# Editing a nanobody against a DUF3291 protein

The surface covered by this nanobody had two parts: a helix with the loop leading into it, and a second loop from earlier in the chain. Together they offered acidic side chains, exposed backbone and nonpolar patches, including a tryptophan. The target was a DUF3291 domain-containing protein from Actinomycetota. All structures and binding effects here came from computation, not measurement.

Target sequence: MHVAHLNTSRALAPFDHPLMAGFVDSIARVNATADAAPGFVWRLDDDPDDSIADPVLLGDSLLLVNISVWTDVQALRSWVYGDAAHLEIMKRRHEWFEADDSEFTVPTVCWWVAEGHRPSVAEAEWALLHLRAHGPSETAFPLERAHPR

Starting nanobody: QVQLVETGGGLVQAGGSLRLSCAASGRTFRKYVMAWFRQAPGTEREFVALILSVGITEYADSVKGRFVISRDNDKNMAYLQMNSLKSEDTAIYYCGAGNESRSILDILNGEPDYWGQGTQVTVSS

Predicted starting complex, target first:
């Protein structure tokens, strides 16, 4: 089993708005460090060949949709909490995203996937909704409360 | 670009079972959430069940434990096994499909990207 991870936060403006330029200009470089990290497997990226509308999480186009797959929770945690480029962008998150004091305290969700599986937005949304409805479980859990498999 | 055709509707006695089938055409069946909806006369169409390509399912409370949704990704088919049927299950049943790159809430709110023509299910008491 591998672990899938959705990172989402509500942007202060549409991603093509000048307010978001610092985030948009930085995110490719930050994602490249994750993609090179030990235990990285796969990332959902923009597919220029997909004629269907852009991904929308929870019907809200201001929500960041960042989905990745890792070999294990420790590999994911090592990058999330240890990568210098990632930590630098996190220090500036208030410039681009709403505060984390919303109705849920965890802007991420993790869930287990079979090796070779590439999660869809619908699957990640299901995991997020499950975490919100039931709290942390083996089905869906936040990164700080990883459940062993 | 997806066409959906339902079959398997008919008349059945209360307590009986019926299996609906939905044949999908198109290149990328695995990219779609498949779902069933129903509409009784004088009511709005309501969500019944959905199934993601990976096999994750959700059901309306009114059918939990009685209905089972399934899919065959190799045959481009979705199915609804309906058991312990009641007279209130009488409706036109519709197959729907929504792209998995979009919100699952669209499906739950009765707004899939594609619809079938429907098949009548009548449960006699």
């Amino acid at each position: 089993m591998h672990v899938a991870h959705l990172n989402t936060s509500r942007a202060l403006a549409p991603f093509d708005h000048p307010l978001m330029a610092g985030f948009v200009d930085s995110i490719a470089r930050v994602n490249a460090t994750a993609d090179a990290a030990p235990g990285f497997v796969w990332r959902l990226d923009d597919d220029p060949d997909d004629s269907i509308a852009d991904p929308v999480l929870l019907g809200d186009s201001l929500l960041l949709v960042n989905i990745s797959v890792w070999t294990d929770v420790q590999a994911l945690r090592s990058w999330v909490y240890g990568d210098a480029a990632h930590l630098e962008i996190m220090k500036r998150r208030h410039e681009w995203f709403e505060a984390d004091d919303s109705e849920f305290t965890v802007p991420t969700v993790c869930w287990w996937v079979a090796e070779g599986h590439r999660p869809s937005v619908a699957e990640a949304e299901w995991a997020l909704l499950h975490l919100r409805a039931h709290g942390p479980s083996e089905t869906a859990f936040p990164l700080e409360r990883a459940h062993p498999r | 670009q997806v066409q959906l055709v339902e079959t398997g509707g008919g008349l059945v006695q209360a307590g009986g079972s019926l299996r609906l089938s939905c044949a999908a055409s198109g290149r990328t069946f695995r990219k779609y959430v498949m779902a069933w909806f129903r509409q009784a006369p004088g009511t709005e169409r309501e969500f019944v069940a959905l199934i993601l390509s990976v096999g994750i399912t959700e059901y309306a409370d009114s059918v939990k434990g009685r209905f089972v949704i399934s899919r065959d990704n190799d045959k481009n088919m979705a199915y609804l096994q309906m058991n312990s049927l009641k007279s209130e299950d009488t409706a036109i049943y519709y197959c729907g499909a929504g792209n998995e790159s979009r919100s699952i809430l669209d499906i739950l709110n009765g707004e899939p990207d594609y619809w079938g023509q429907g098949t009548q299910v009548t449960v006699s008491s």

Residues are numbered sequentially along each chain, not by an antibody scheme. At the start, the binder's CDR2 lay against target H117, A122, E123 and W126. Its CDR3 hydrogen-bonded to target V56, S120, V121, A122 and E125 and touched target I52 and L58. Each trial edited the parent sequence, meaning the best design up to that point, and was compared with it.

## Trial 1: R102D

With R102D in CDR3, predicted binding dropped sharply. Binder R102 had only grazed target V56 and A122, yet the aspartate variant had no reliable placement on the target. Reversing a charge near an acidic surface may have caused repulsion. The parent sequence was kept.

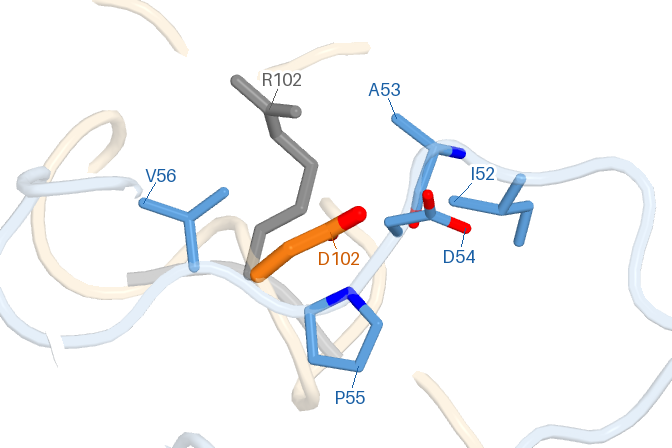
R102D laid onto the earlier design's pose near target I52 to V56, with the old side chain gray, the new one orange and target residues blue. The close-ups each come from a single predicted structure, whose polar contacts are dashed; the description keeps to bonds found in a majority of the models.

## Trial 2: V54T

After V54T in CDR2, the binder was predicted to bind more loosely. Binder V54 had rested against target H117, whereas the threonine variant could not be positioned with confidence. Threonine swaps one of valine's methyl groups for a hydroxyl, so this contact may have preferred a nonpolar partner. Valine stayed.

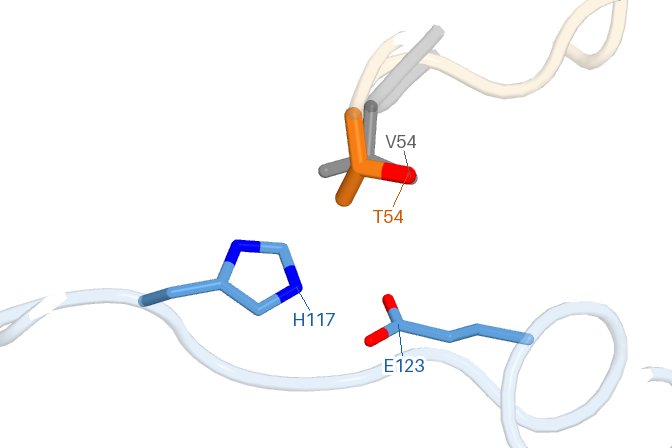
V54T with target H117 and E123.

## Trial 3: L105F

As a result of L105F in CDR3, predicted affinity decreased. Binder L105 had made a hydrophobic contact with target L58, and phenylalanine left the binding geometry uncertain. Its larger, rigid ring perhaps fitted poorly. The edit was dropped.

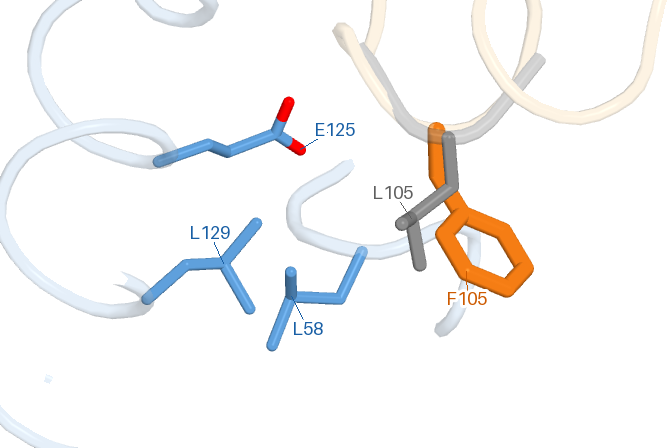
L105F with target L58, E125 and L129.

## Trial 4: V54P and S101T

Next to the parent sequence, the V54P and S101T variant was predicted to bind about equally well. Proline, also nonpolar, kept the contact with target H117. Binder T101 settled against target I52, which serine had only brushed. Elsewhere, binder I56 reached target E123, while binder E100 lost a backbone hydrogen bond to target V121 and its packing against A122. Gains and losses may have cancelled, and neither edit was kept.

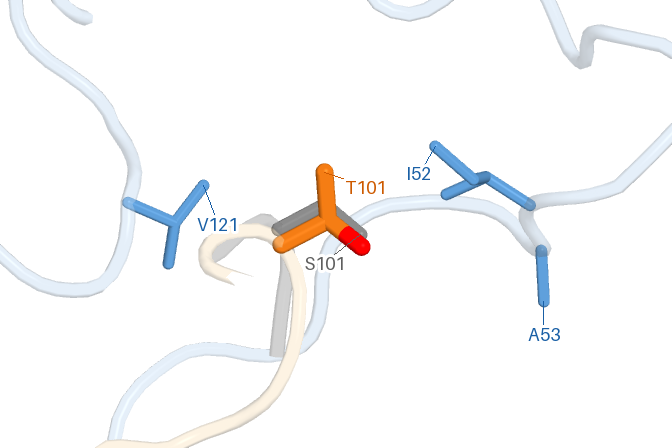
S101T with target I52, A53 and V121.

## Trial 5: Y32Q and S101L

With Y32Q and S101L in place, the target was expected to be held more weakly. Binder Y32, in CDR1, had no steady target contact, and S101 had only faint ones. The variant gave no dependable pose. Leucine may have crowded the interface, but the two effects could not be separated, and both edits were discarded.

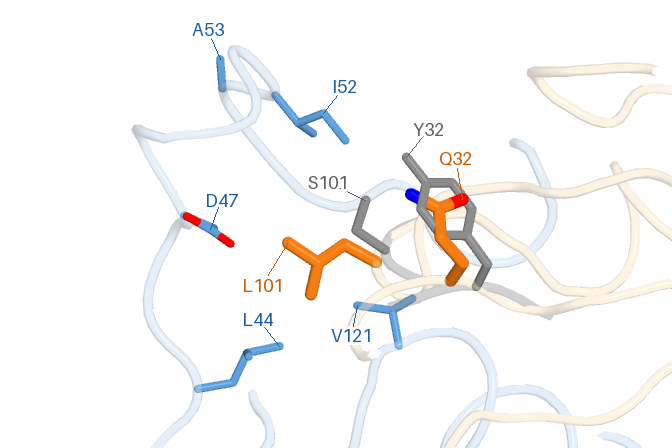
S101L and Y32Q with target L44, D47, I52, A53 and V121.

## Trial 6: Y32V

Edited by Y32V, the binder was predicted to bind more strongly. Neither tyrosine nor valine touched the target steadily, but neighbouring binder K31 gained a hydrogen bond to the backbone of target R118. The benefit therefore seemed indirect, perhaps through a shift in CDR1. Y32V entered the parent sequence.

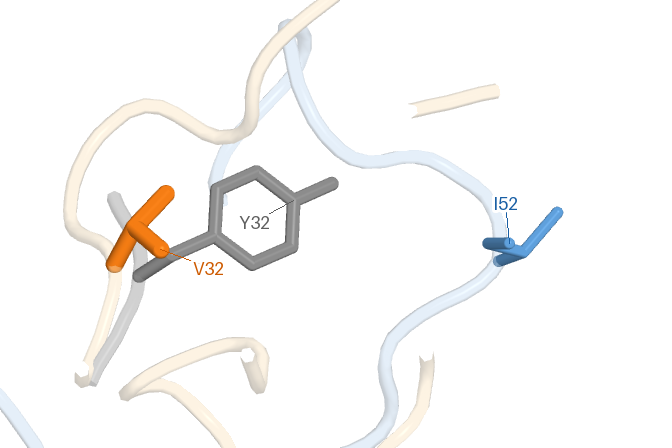
Y32V with target I52.

## Trial 7: S103H

When S103H was tried in CDR3, modelled binding fell steeply. Binder S103 had touched target L58 and hydrogen-bonded to target E125, while histidine yielded no trustworthy arrangement. A small hydroxyl makes a good donor to a carboxylate, and a bulky ring probably could not take its place. Serine stayed.

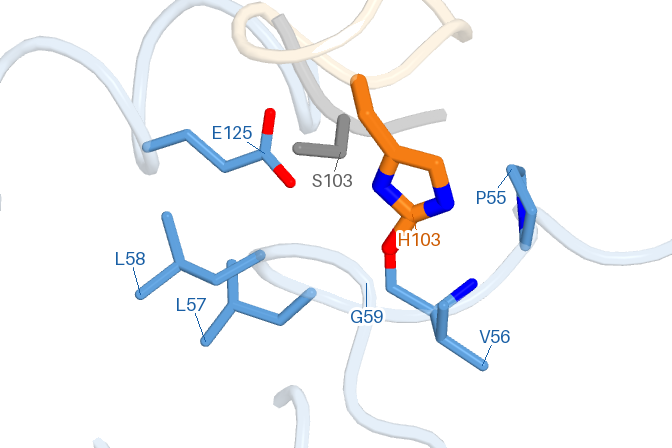
S103H with target P55 to G59 and E125.

## Trial 8: I56N

After I56N in CDR2, the binder was predicted to bind more tightly. Asparagine lay against target W126, as isoleucine had, but the contacts around it changed. Binder L52 gained contact with W126, binder V54 reached target E123, and the backbone of binder T57 hydrogen-bonded to W126. Binder E58 lost its packing against that ring. The compact amide may have let CDR2 sit more closely on the helix. I56N was carried forward.

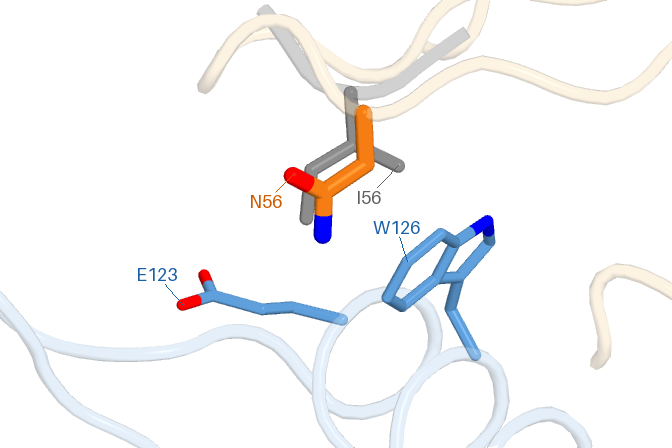
I56N with target E123 and W126.

## Trial 9: S103H

As a result of S103H on the updated parent sequence, predicted affinity decreased greatly. Serine had still contacted target L58 and E125, and histidine again left the pose unresolved. The change in CDR2 had apparently not eased this constraint, and the edit was rejected.

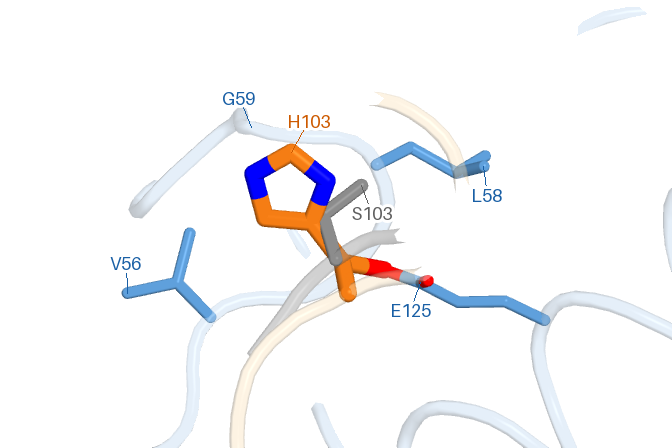
S103H with target V56, L58, G59 and E125.

## Trial 10: E58M and N99S

Next to the parent sequence, the E58M and N99S variant bound better in the prediction. Binder E58 had by now only skimmed target W126, whereas methionine lay against both W126 and L129. A flexible, nonpolar chain plausibly suited that patch better than a carboxylate. Binder position 99 had no steady contact before or after, but its share of the gain was not isolated. Both edits joined the parent sequence.

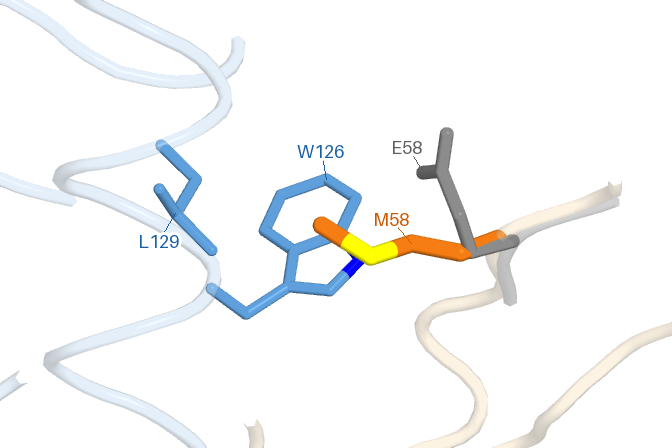
E58M with target W126 and L129.

## Trial 11: S103H

With S103H introduced at this stage, the target was predicted to be held far more weakly. This time histidine could be placed, touching target V56, G59 and E125, but serine's hydrogen bond to E125 was gone. Added contact seemingly did not replace that polar interaction, so serine remained.

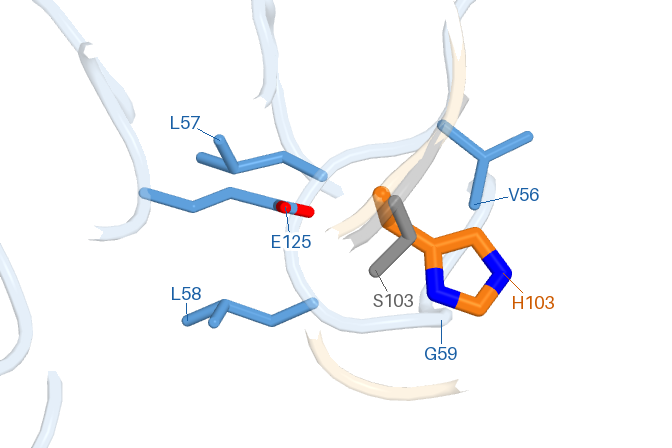
S103H with target V56 to G59 and E125.

## Trial 12: E100D

Edited by E100D in CDR3, the binder was expected to bind about as strongly. The shorter aspartate still touched target S120 and kept the backbone hydrogen bond to A122, but lost the bonds to S120 and V121. Binder K31 let go of target R118, and binder L52 of target A122, while binder I104 gained contacts with target A122 and L129. The trade appeared even, and glutamate stayed.

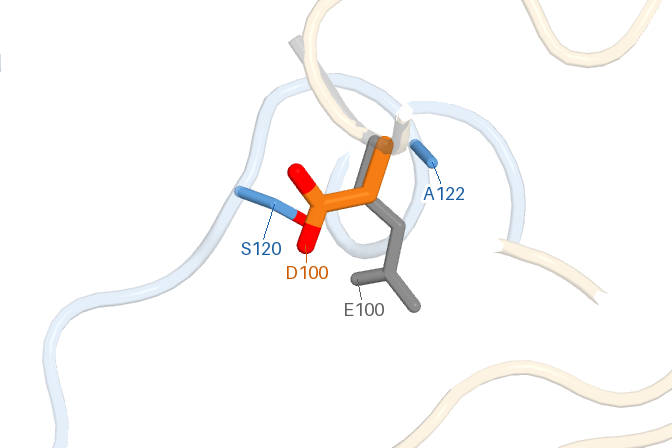
E100D with target S120 and A122.

## Trial 13: E100D and S103H

When E100D and S103H were tried together, predicted binding dropped heavily. The original residues had hydrogen-bonded to target S120, V121, A122 and E125, and the variant had no convincing placement. Since E100D alone had been neutral, histidine was the likelier cause. Neither edit was kept.

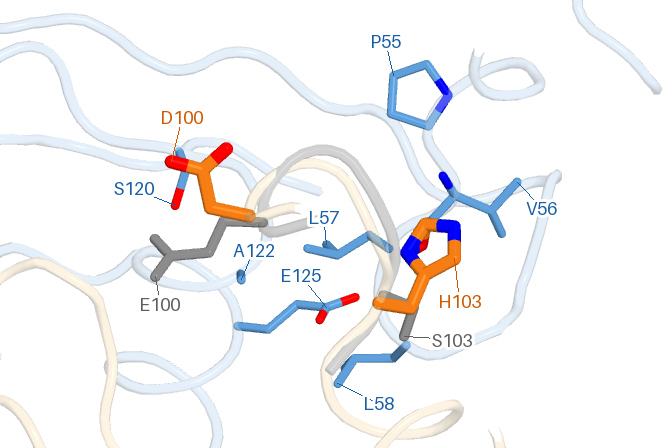
E100D and S103H with target P55 to L58, S120, A122 and E125.

## Trial 14: S101V

After S101V in CDR3, the binder was expected to bind more loosely. Serine had lightly touched target D50, P55 and V121, while valine pressed against target I52. That contact did not explain the loss, though a small hydroxyl-bearing residue may have suited the site better. Serine was retained.

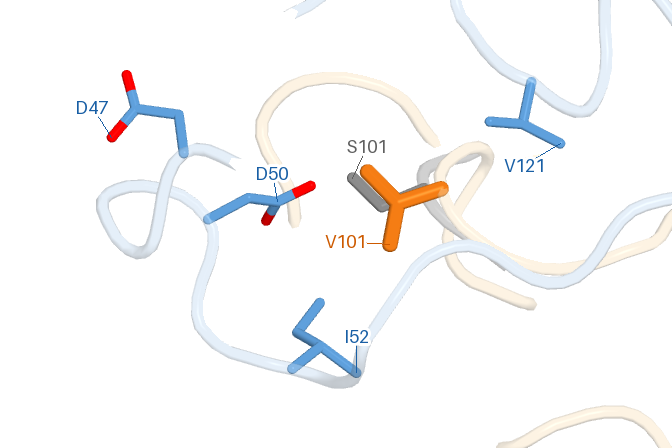
S101V with target D47, D50, I52 and V121.

## Trial 15: N56Q

As a result of N56Q in CDR2, computed affinity decreased sharply. Both amides lay against target W126, so the contacts offered no explanation. Glutamine's extra methylene may have spoiled a close fit. Asparagine stayed.

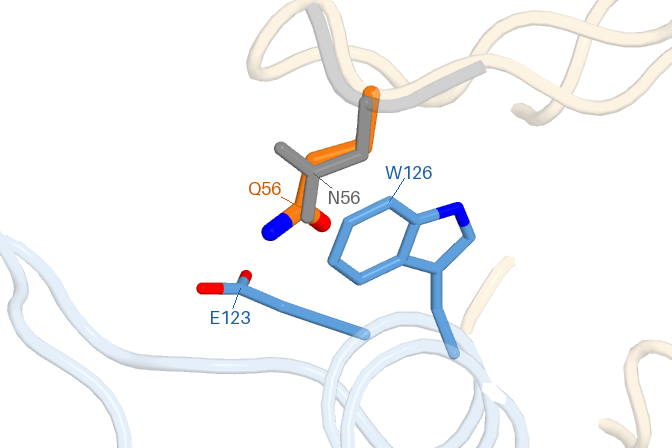
N56Q with target E123 and W126.

## Trial 16: V54T and S103H

Next to the parent sequence, the V54T and S103H variant was predicted to bind far worse. Binder V54 had contacted target H117 and E123, and binder S103 had bonded to target E125. The variant's pose was uncertain. Each edit had also been unfavorable alone, and both were dropped.

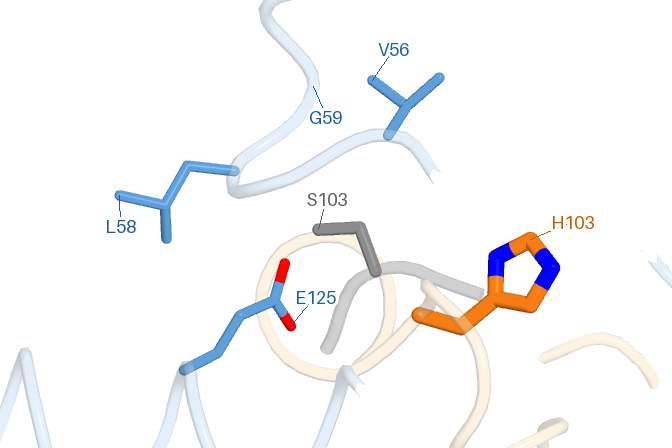
S103H with target V56, L58, G59 and E125.

## Trial 17: G98L and S103H

With G98L and S103H in CDR3, the target was expected to be held much more weakly. Binder position 98 made no steady contact as glycine or leucine. Histidine touched target V56 and G59 but made no hydrogen bond to E125. Binder L52 also lost target A122, and binder E100 its backbone bond to target V121. Leucine's own effect was unknown, and neither edit was kept.

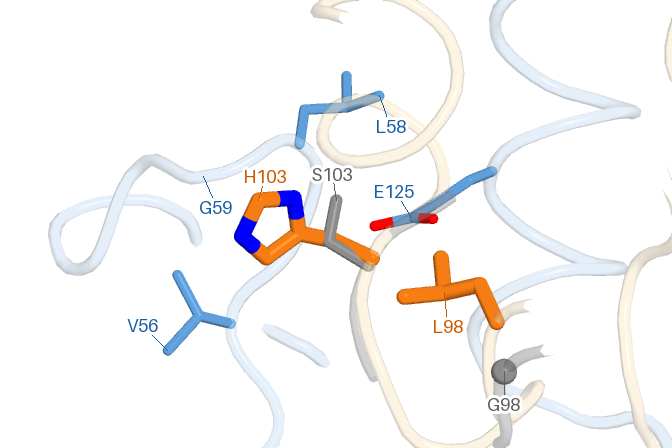
S103H and G98L with target V56, L58, G59 and E125.

## The final design

The best design came from trial 10 and carried Y32V, I56N, E58M and N99S. It was predicted to bind far better than the start, with moderate confidence in the modelled interface.

Final nanobody: QVQLVETGGGLVQAGGSLRLSCAASGRTFRKVVMAWFRQAPGTEREFVALILSVGNTMYADSVKGRFVISRDNDKNMAYLQMNSLKSEDTAIYYCGAGSESRSILDILNGEPDYWGQGTQVTVSS

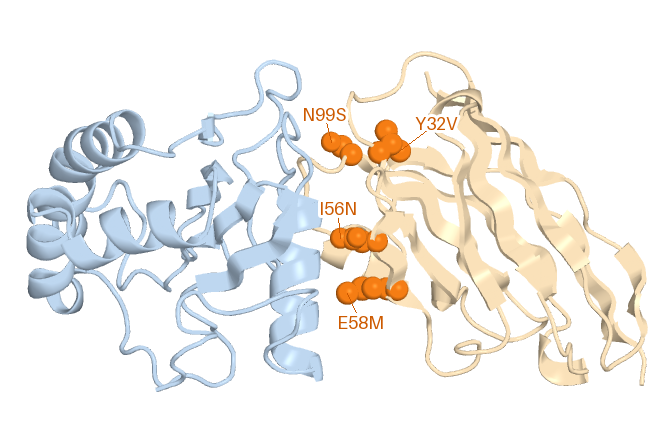
The final complex, with the target pale blue, the binder pale orange and side chains that differ from the start as orange spheres.

## What this target wants from a binder

The predictions favored close cover of the target's helix by CDR2. That meant nonpolar binder L52 and V54 along target H117 to W126, a short amide at binder 56, a backbone hydrogen bond from binder T57 to W126, and methionine at binder 58 over W126 and L129.

In CDR3, they favored serine at 103 bonding to target E125, beside the backbone of binder I104, and leucine at 105 against target L58. Either glutamate or aspartate served at binder 100, next to target S120 and A122. In CDR1, valine was preferred to tyrosine at 32, with binder K31 bonding to the backbone of target R118 and binder R30 forming a salt bridge with target D47.

The modelled outcomes argued most strongly against histidine at binder 103, aspartate at 102 and glutamine at 56, and also against threonine at 54, valine at 101 and phenylalanine at 105.